# Fitting a Helical Minibinder to a Greasy Surface

A surface built mostly from leucine and phenylalanine poses a particular problem for a binder. Nonpolar side chains can cover it, but the few polar groups nearby still need partners, and a side chain of the wrong size or character can disturb its neighbors. The target here is a DUF2812 domain-containing protein from Thermococcus, and the binder is a 64-residue minibinder.

Target sequence: MAQKIKIVYYLYEVKDEPLGNYAKAVESKLGRFVRLVNPDEYTLMTNFKSILGTSKEAHVIEIRNDISRWFYLTKGVNDLETPKAAYEYEIGKEEALEAVFREIAEGSAHGKLGVDKFSAMLQLLLWGGFLFLSYLGYKNDELEWINSLLPLVLLLSGLIEGFRRGYKKRKK

Starting binder sequence: SEEHIELLEKFMDLLIKLFVFQAQKILSGESKKRSPAEVVEEFIRRNLDEVVSLMRDYFRLMNQ

Predicted complex (target, then binder):
Amino acid sequence: MAQKIKIVYYLYEVKDEPLGNYAKAVESKLGRFVRLVNPDEYTLMTNFKSILGTSKEAHVIEIRNDISRWFYLTKGVNDLETPKAAYEYEIGKEEALEAVFREIAEGSAHGKLGVDKFSAMLQLLLWGGFLFLSYLGYKNDELEWINSLLPLVLLLSGLIEGFRRGYKKRKK
Amino acid sequence: SEEHIELLEKFMDLLIKLFVFQAQKILSGESKKRSPAEVVEEFIRRNLDEVVSLMRDYFRLMNQ
């Protein structure tokens, strides 16, 4: 491989609104593009290769909120607003290309857990922690004491779920 | 939003502190001398600023 492929990746995190409200503004700043809604790694990479063709550079623009991720693949970009982050990747090997798109598709390098996934993690922490305390209480003859904590655990679980549902309702 | 995630992070921090506190009371044997309500009250008292901040933010964000 004598030549490198350049991927210019832009990330826009759209706070507290549906992506459709923002999409029109982004699309007006692009040349020809392909829009992908919540693509997996394979779909994203395959469409990127198709858009790239024989060129040496193409752009990946992601807009996202806590629920959805929309991707724009294009070779023409005009006057985009300041992104949350921008990254440049220079790829000389196919394996490196796959690694970049795996990273982008998974979001692990570019974003935080959303409210929905974070809330689920908190429920696992709450119930896992309670189960651990129950085990510890059993080994120390304190099960009655731990059982009297169950109403508190149920209250905390309800607060977490109430927050998650309220957030999702407002985002619709 | 970033505010919603920050609230969940505060919730996580307090949960971890609560579980560590409760585990320490069990292992020290202090739980045999006190009711669960007394231990929870002590935890709240020691972390009052964080608890109040969490609850204030919770209801503020739920009422947006």

The target site is largely helical. F118, L122, L126, L133 and F163 provide much of its greasy area, while W145 sits near the polar residues N140 and E142. The binder covers it with helix 1, a loop and helix 2. The structures and binding effects described here are plausible, but all are computed and none has been measured.

Each mutant is compared with the baseline, the best design so far, which changes only when a mutant is predicted to be better.

## Helix 1 along F118 and L126

What happens when M12, on helix 1, gives up its nonpolar side chain for a charged one, in M12E?

Prediction: the substitution is favored by the calculation, and M12E becomes the baseline. M12 lies against the target's F118 and L122, and E12 touches the same two residues. The contacts therefore don't explain the gain, though the position may suit a charged side chain better than a greasy one.

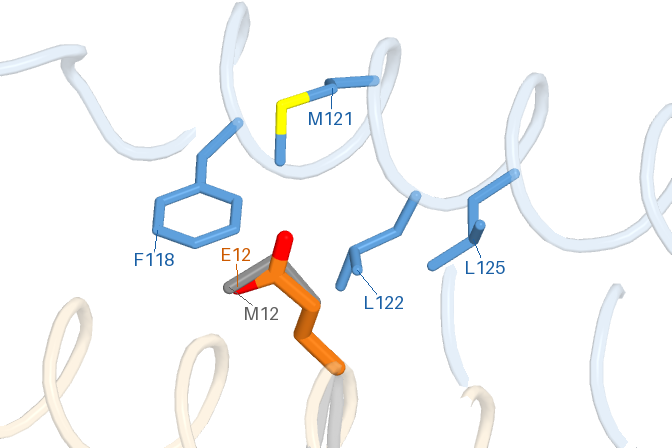
M12E beside target residues F118, M121, L122 and L125, with the old side chain in gray, the new one in orange and the target in blue. Only one of the repeated predictions is pictured each time, with dashes for its possible hydrogen bonds; the text counts only contacts that most of the models share.

Further along the same helix is F19. Does adding a hydroxyl to its ring, in F19Y, change anything?

Prediction: binding stays about level, so the baseline is kept. Y19 still packs against the target's L126, G129 and L133, and its side chain adds a hydrogen bond to the backbone of L126. Elsewhere, the binder's F11 loses contact with L159. The similar size of the two aromatic rings may account for the small effect.

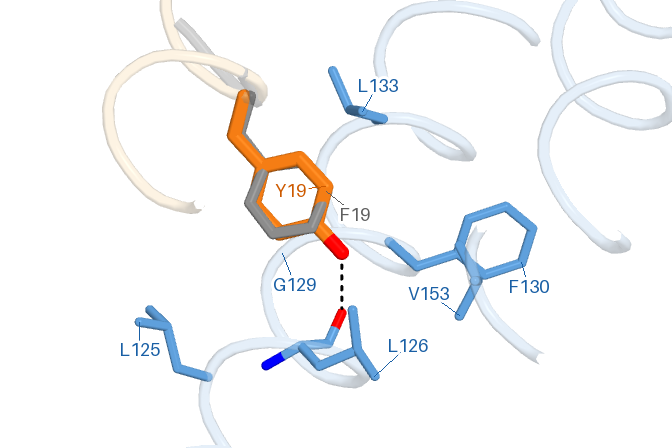
F19Y beside target residues L125, L126, G129, F130, L133 and V153.

## Helix 2 beside F163

L61 lies near the end of helix 2. How does the much larger, aromatic side chain of L61W fare there?

Prediction: the mutant is strongly disfavored by the calculation, and the baseline stands. L61 rests on the target's F163, but the model cannot place W61 at the interface with confidence, so there are no new contacts to interpret. Tryptophan's bulk may be too much for this spot.

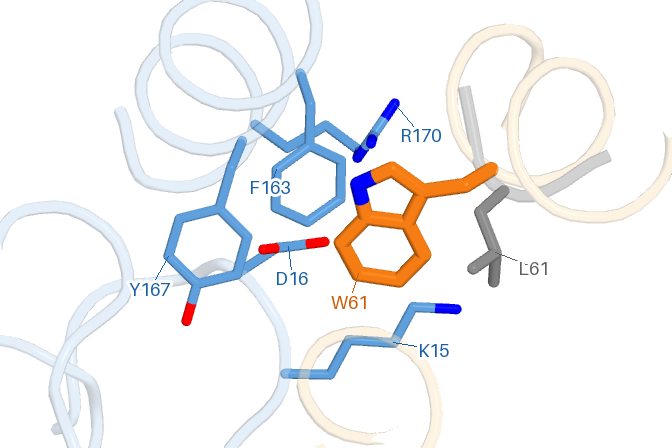
L61W beside target residues K15, D16, F163, Y167 and R170.

One turn earlier on helix 2 is Y58. Can a plain aliphatic side chain take its place, in Y58L?

Prediction: binding is far weaker, and the baseline is unchanged. Y58 packs against the target's L159 and F163, and its side chain hydrogen-bonds to the backbone of L159. The model offers no reliable placement for L58. Leucine has neither the ring nor the hydroxyl, and losing one or both may be costly.

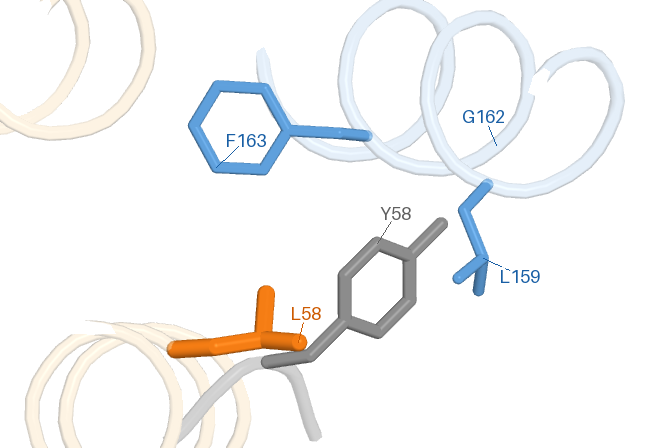
Y58L beside target residues L159, G162 and F163.

## Helix 1 from G114 to I146

I5 sits near the start of helix 1. Does it matter if the side chain is trimmed slightly, in I5V?

Prediction: hardly at all; the mutant ranks about even with the baseline, which remains in place. I5 touches the target's G114, V115 and F118, whereas V5 keeps only F118. Valine is smaller, which may explain the shorter reach, yet the calculation attaches little cost to it.

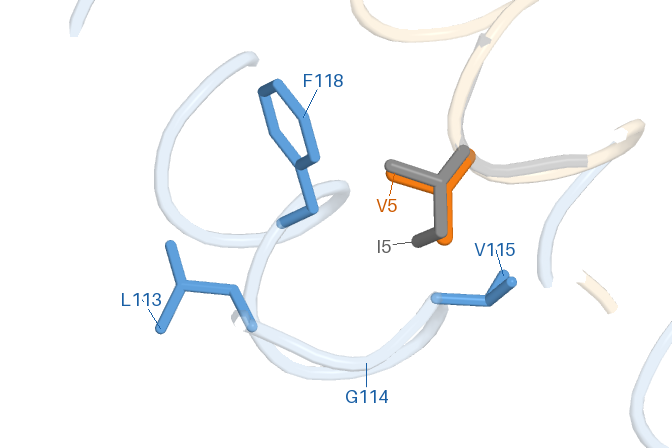
I5V beside target residues L113, G114, V115 and F118.

Toward the far end of helix 1, I26 can be exchanged for a side chain of equal size but different branching. What does I26L do?

Prediction: binding is stronger, and the baseline now carries E12 and L26. Both side chains pack on the target's L136 and I146, but L26 gives up N140 and W145 and picks up E142. Elsewhere, I16 gains L125, Q22 loses W145, and K32 loses its hydrogen bond to the backbone of N140. With contacts both won and lost, the list doesn't clearly explain the gain.

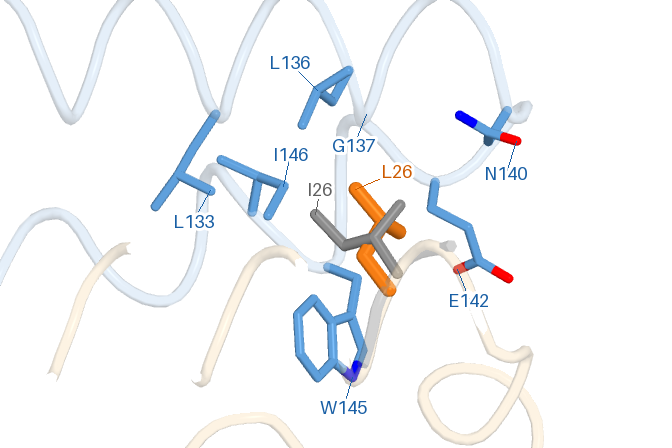
I26L beside target residues L133, L136, G137, N140, E142, W145 and I146.

## The loop at E142 and W145

S31 belongs to the loop between the binder's helices. What if this small polar residue becomes a large aromatic one, in S31W?

Prediction: the calculation disfavors the substitution by a wide margin, so the baseline holds. S31 hydrogen-bonds to the target's E142, while its backbone hydrogen-bonds to W145, which it also packs against. W31 leans on E142 and W145 but has neither hydrogen bond. F11, I16 and L26 also lose contacts, with L156, L125 and I146 respectively. The larger side chain may be displacing an arrangement that suits serine.

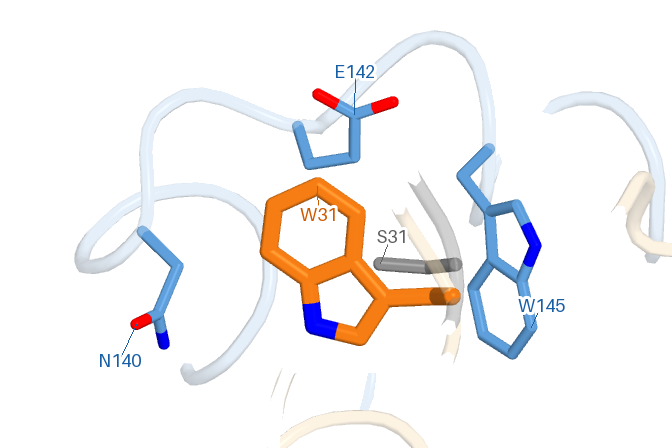
S31W beside target residues N140, E142 and W145.

Three residues on is R34. What becomes of the design when its positive charge is removed, in R34M?

Prediction: much weaker binding, leaving the baseline as it was. The backbone hydrogen bond to the target's W145 is present with either residue, and the arginine side chain has no listed contact of its own. The only loss is I16's contact with L125. These contacts don't account for so large an effect.

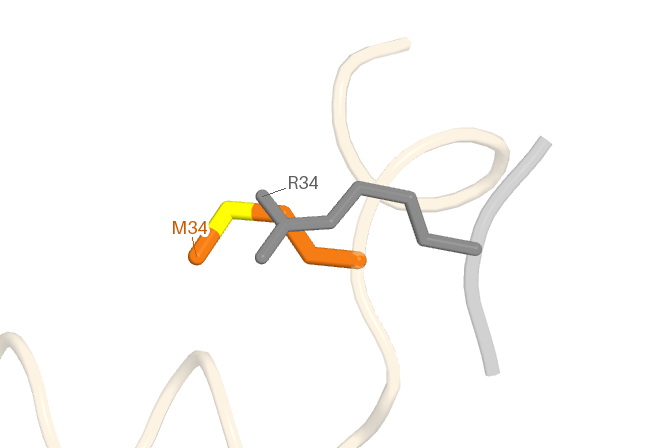
R34M, where no target residue is close enough to the side chain to be drawn.

## Helix 1 and helix 2 around the new L26

With L26 now in place, does F19Y behave differently from before?

Prediction: again there is little to separate mutant and baseline, and the baseline stays. Y19 gains a side-chain hydrogen bond to the backbone of the target's L126, keeps L126, G129 and L133, and loses F130. F11 also loses L159, and Q22 loses L133. The new bond may be offset by these lost contacts.

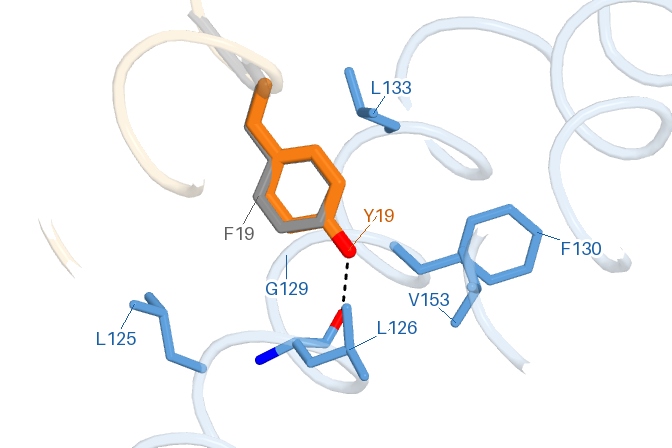
F19Y in the baseline carrying L26, beside target residues L125, L126, G129, F130, L133 and V153.

On helix 2, V40 could be made slightly larger. What does the extra carbon of V40I bring?

Prediction: roughly equal binding, with no change of baseline. V40 packs on the target's L152, and I40 reaches L149 as well. Greater size plausibly explains the added contact, but it earns no clear benefit in the calculation.

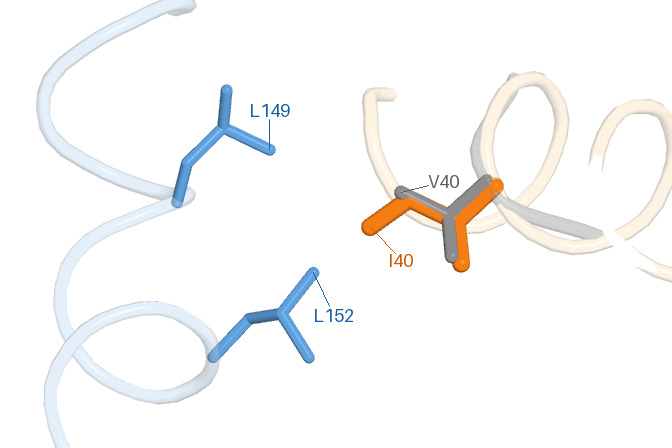
V40I beside target residues L149 and L152.

Position 12 now holds a glutamate. How does a branched, nonpolar side chain compare, in E12I?

Prediction: binding is far weaker, and E12 stays in the baseline. I12 touches the same target residues as E12, F118 and L122. Nearby, however, I5 loses G114 and V115, and L8 loses V115. Together with the earlier methionine comparison, this suggests that the charged side chain suits the position better than a nonpolar one.

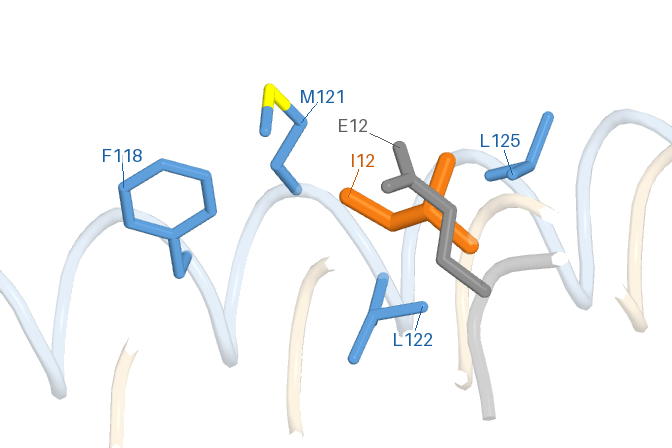
E12I beside target residues F118, M121, L122 and L125.

## Loop and helix 2 hydrogen bonds

Back in the loop, how does a nonpolar residue smaller than tryptophan do at position 31, in S31L?

Prediction: the mutant is disfavored, and the baseline remains. L31 still packs on the target's W145, but both of the hydrogen bonds made by S31, to E142 and from its backbone to W145, are gone. I16 also loses L125, while Q22 and P36 each lose L149. Leucine's side chain cannot form hydrogen bonds, which may be part of the cost.

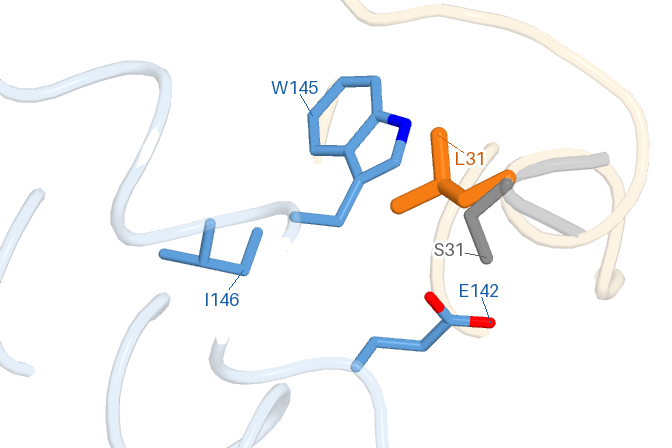
S31L beside target residues E142, W145 and I146.

At Y58, Y58F keeps the aromatic ring and removes only the hydroxyl. How much does that group matter?

Prediction: binding is weaker without it, so Y58 is retained. F58 still packs on the target's L159 and F163, but the hydrogen bond to the backbone of L159 disappears. Elsewhere, F11 loses L159, Q22 loses L133 and M62 loses G162. The missing hydroxyl is the likeliest source of the penalty.

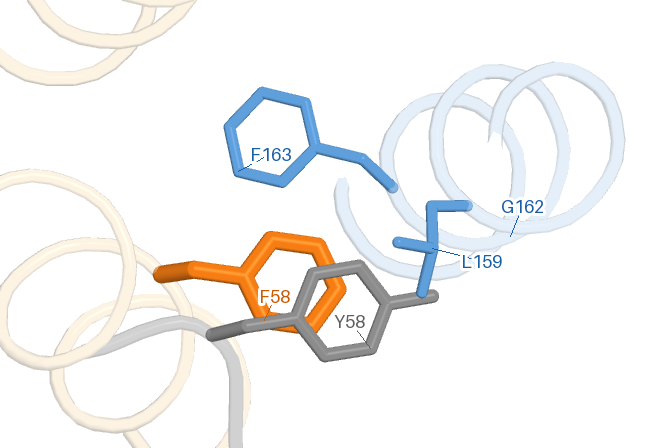
Y58F beside target residues L159, G162 and F163.

Could another polar residue stand in for serine in the loop, as in S31N?

Prediction: this too comes out weaker than the baseline, which is kept. N31 packs on the target's E142 and W145, yet neither hydrogen bond made by S31 appears. Polarity alone seems not to be enough; asparagine's larger size may also count against it.

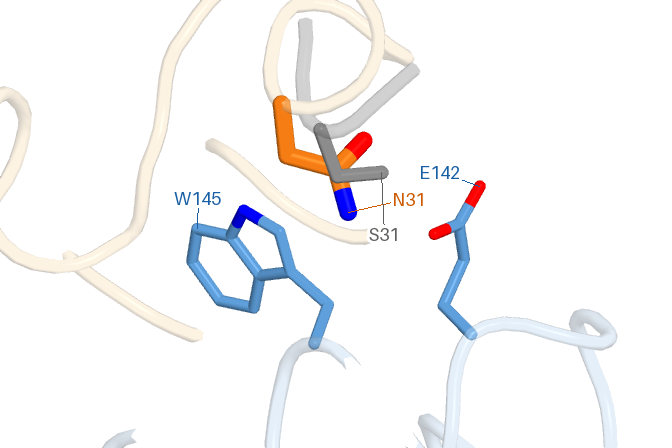
S31N beside target residues E142 and W145.

## Helix 1 at L133 and F163

Q22 lies on helix 1 among nonpolar target residues. What does exchanging its amide for a greasy side chain do, in Q22L?

Prediction: the substitution is favored, and L22 joins E12 and L26 in the baseline. Q22 packs on the target's L133 and L149; L22 keeps both and adds W145. A nonpolar side chain probably suits these nonpolar neighbors better.

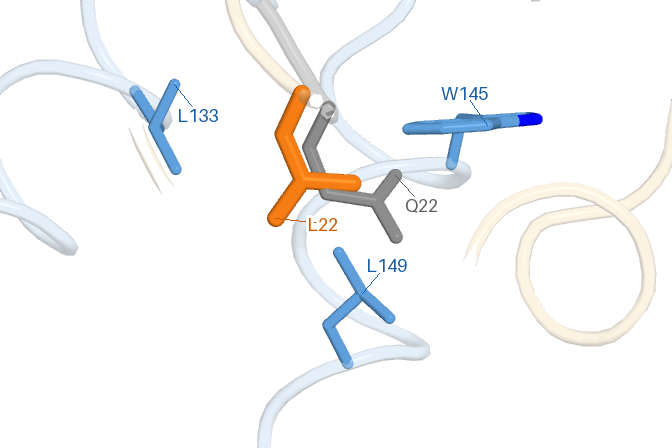
Q22L beside target residues L133, W145 and L149.

Nearer the start of helix 1, L7 faces F163. Does an aromatic residue improve the match, in L7Y?

Prediction: the two come out about equal, and the baseline is not replaced. Both L7 and Y7 pack on the target's F163. Elsewhere, S31 gains contact with E142 and F11 loses L159. This contact with F163 seems to accept either side chain.

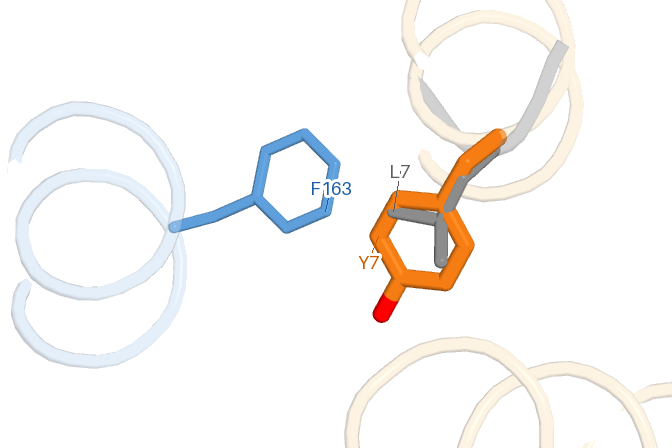
L7Y beside target residue F163.

## The finished interface

The best design overall is the baseline carrying M12E, I26L and Q22L. Its predicted binding is far stronger than that of the starting design.

Final binder sequence: SEEHIELLEKFEDLLIKLFVFLAQKLLSGESKKRSPAEVVEEFIRRNLDEVVSLMRDYFRLMNQ

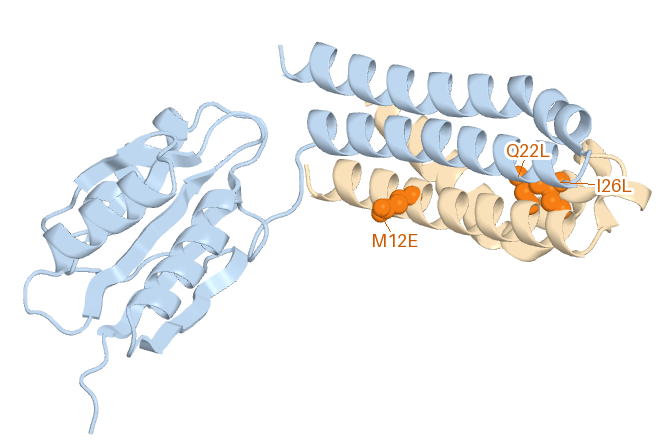
The whole final complex, with the target in pale blue, the binder in pale orange and the side chains that differ from the start shown as orange spheres.

## What this target wants from a binder

The predictions favor a helix 1 that is mostly nonpolar where it meets the target's leucines and phenylalanines. Leucine is preferred over glutamine at position 22 and over isoleucine at 26. Position 12 is the exception: glutamate beats both methionine and isoleucine, although the direct contacts don't show why.

On helix 2, position 58 calls for tyrosine, with its ring against L159 and F163 and its hydroxyl available for a hydrogen bond. Leucine is preferred to tryptophan at 61.

In the loop, the calculation favors serine at 31 over tryptophan, leucine or asparagine. Its hydrogen bond to E142 is not listed in the final model, however, so that bond may not be the whole reason. Arginine is favored over methionine at 34, for reasons the contacts leave open. K32, never varied, forms a salt bridge with E142 in the final model.

Positions 5, 7, 19 and 40 tolerate the modest changes tried. The choices to avoid, as far as these predictions go, are a nonpolar residue at 12, a bulky one at 31 or 61, and the loss of tyrosine's hydroxyl at 58.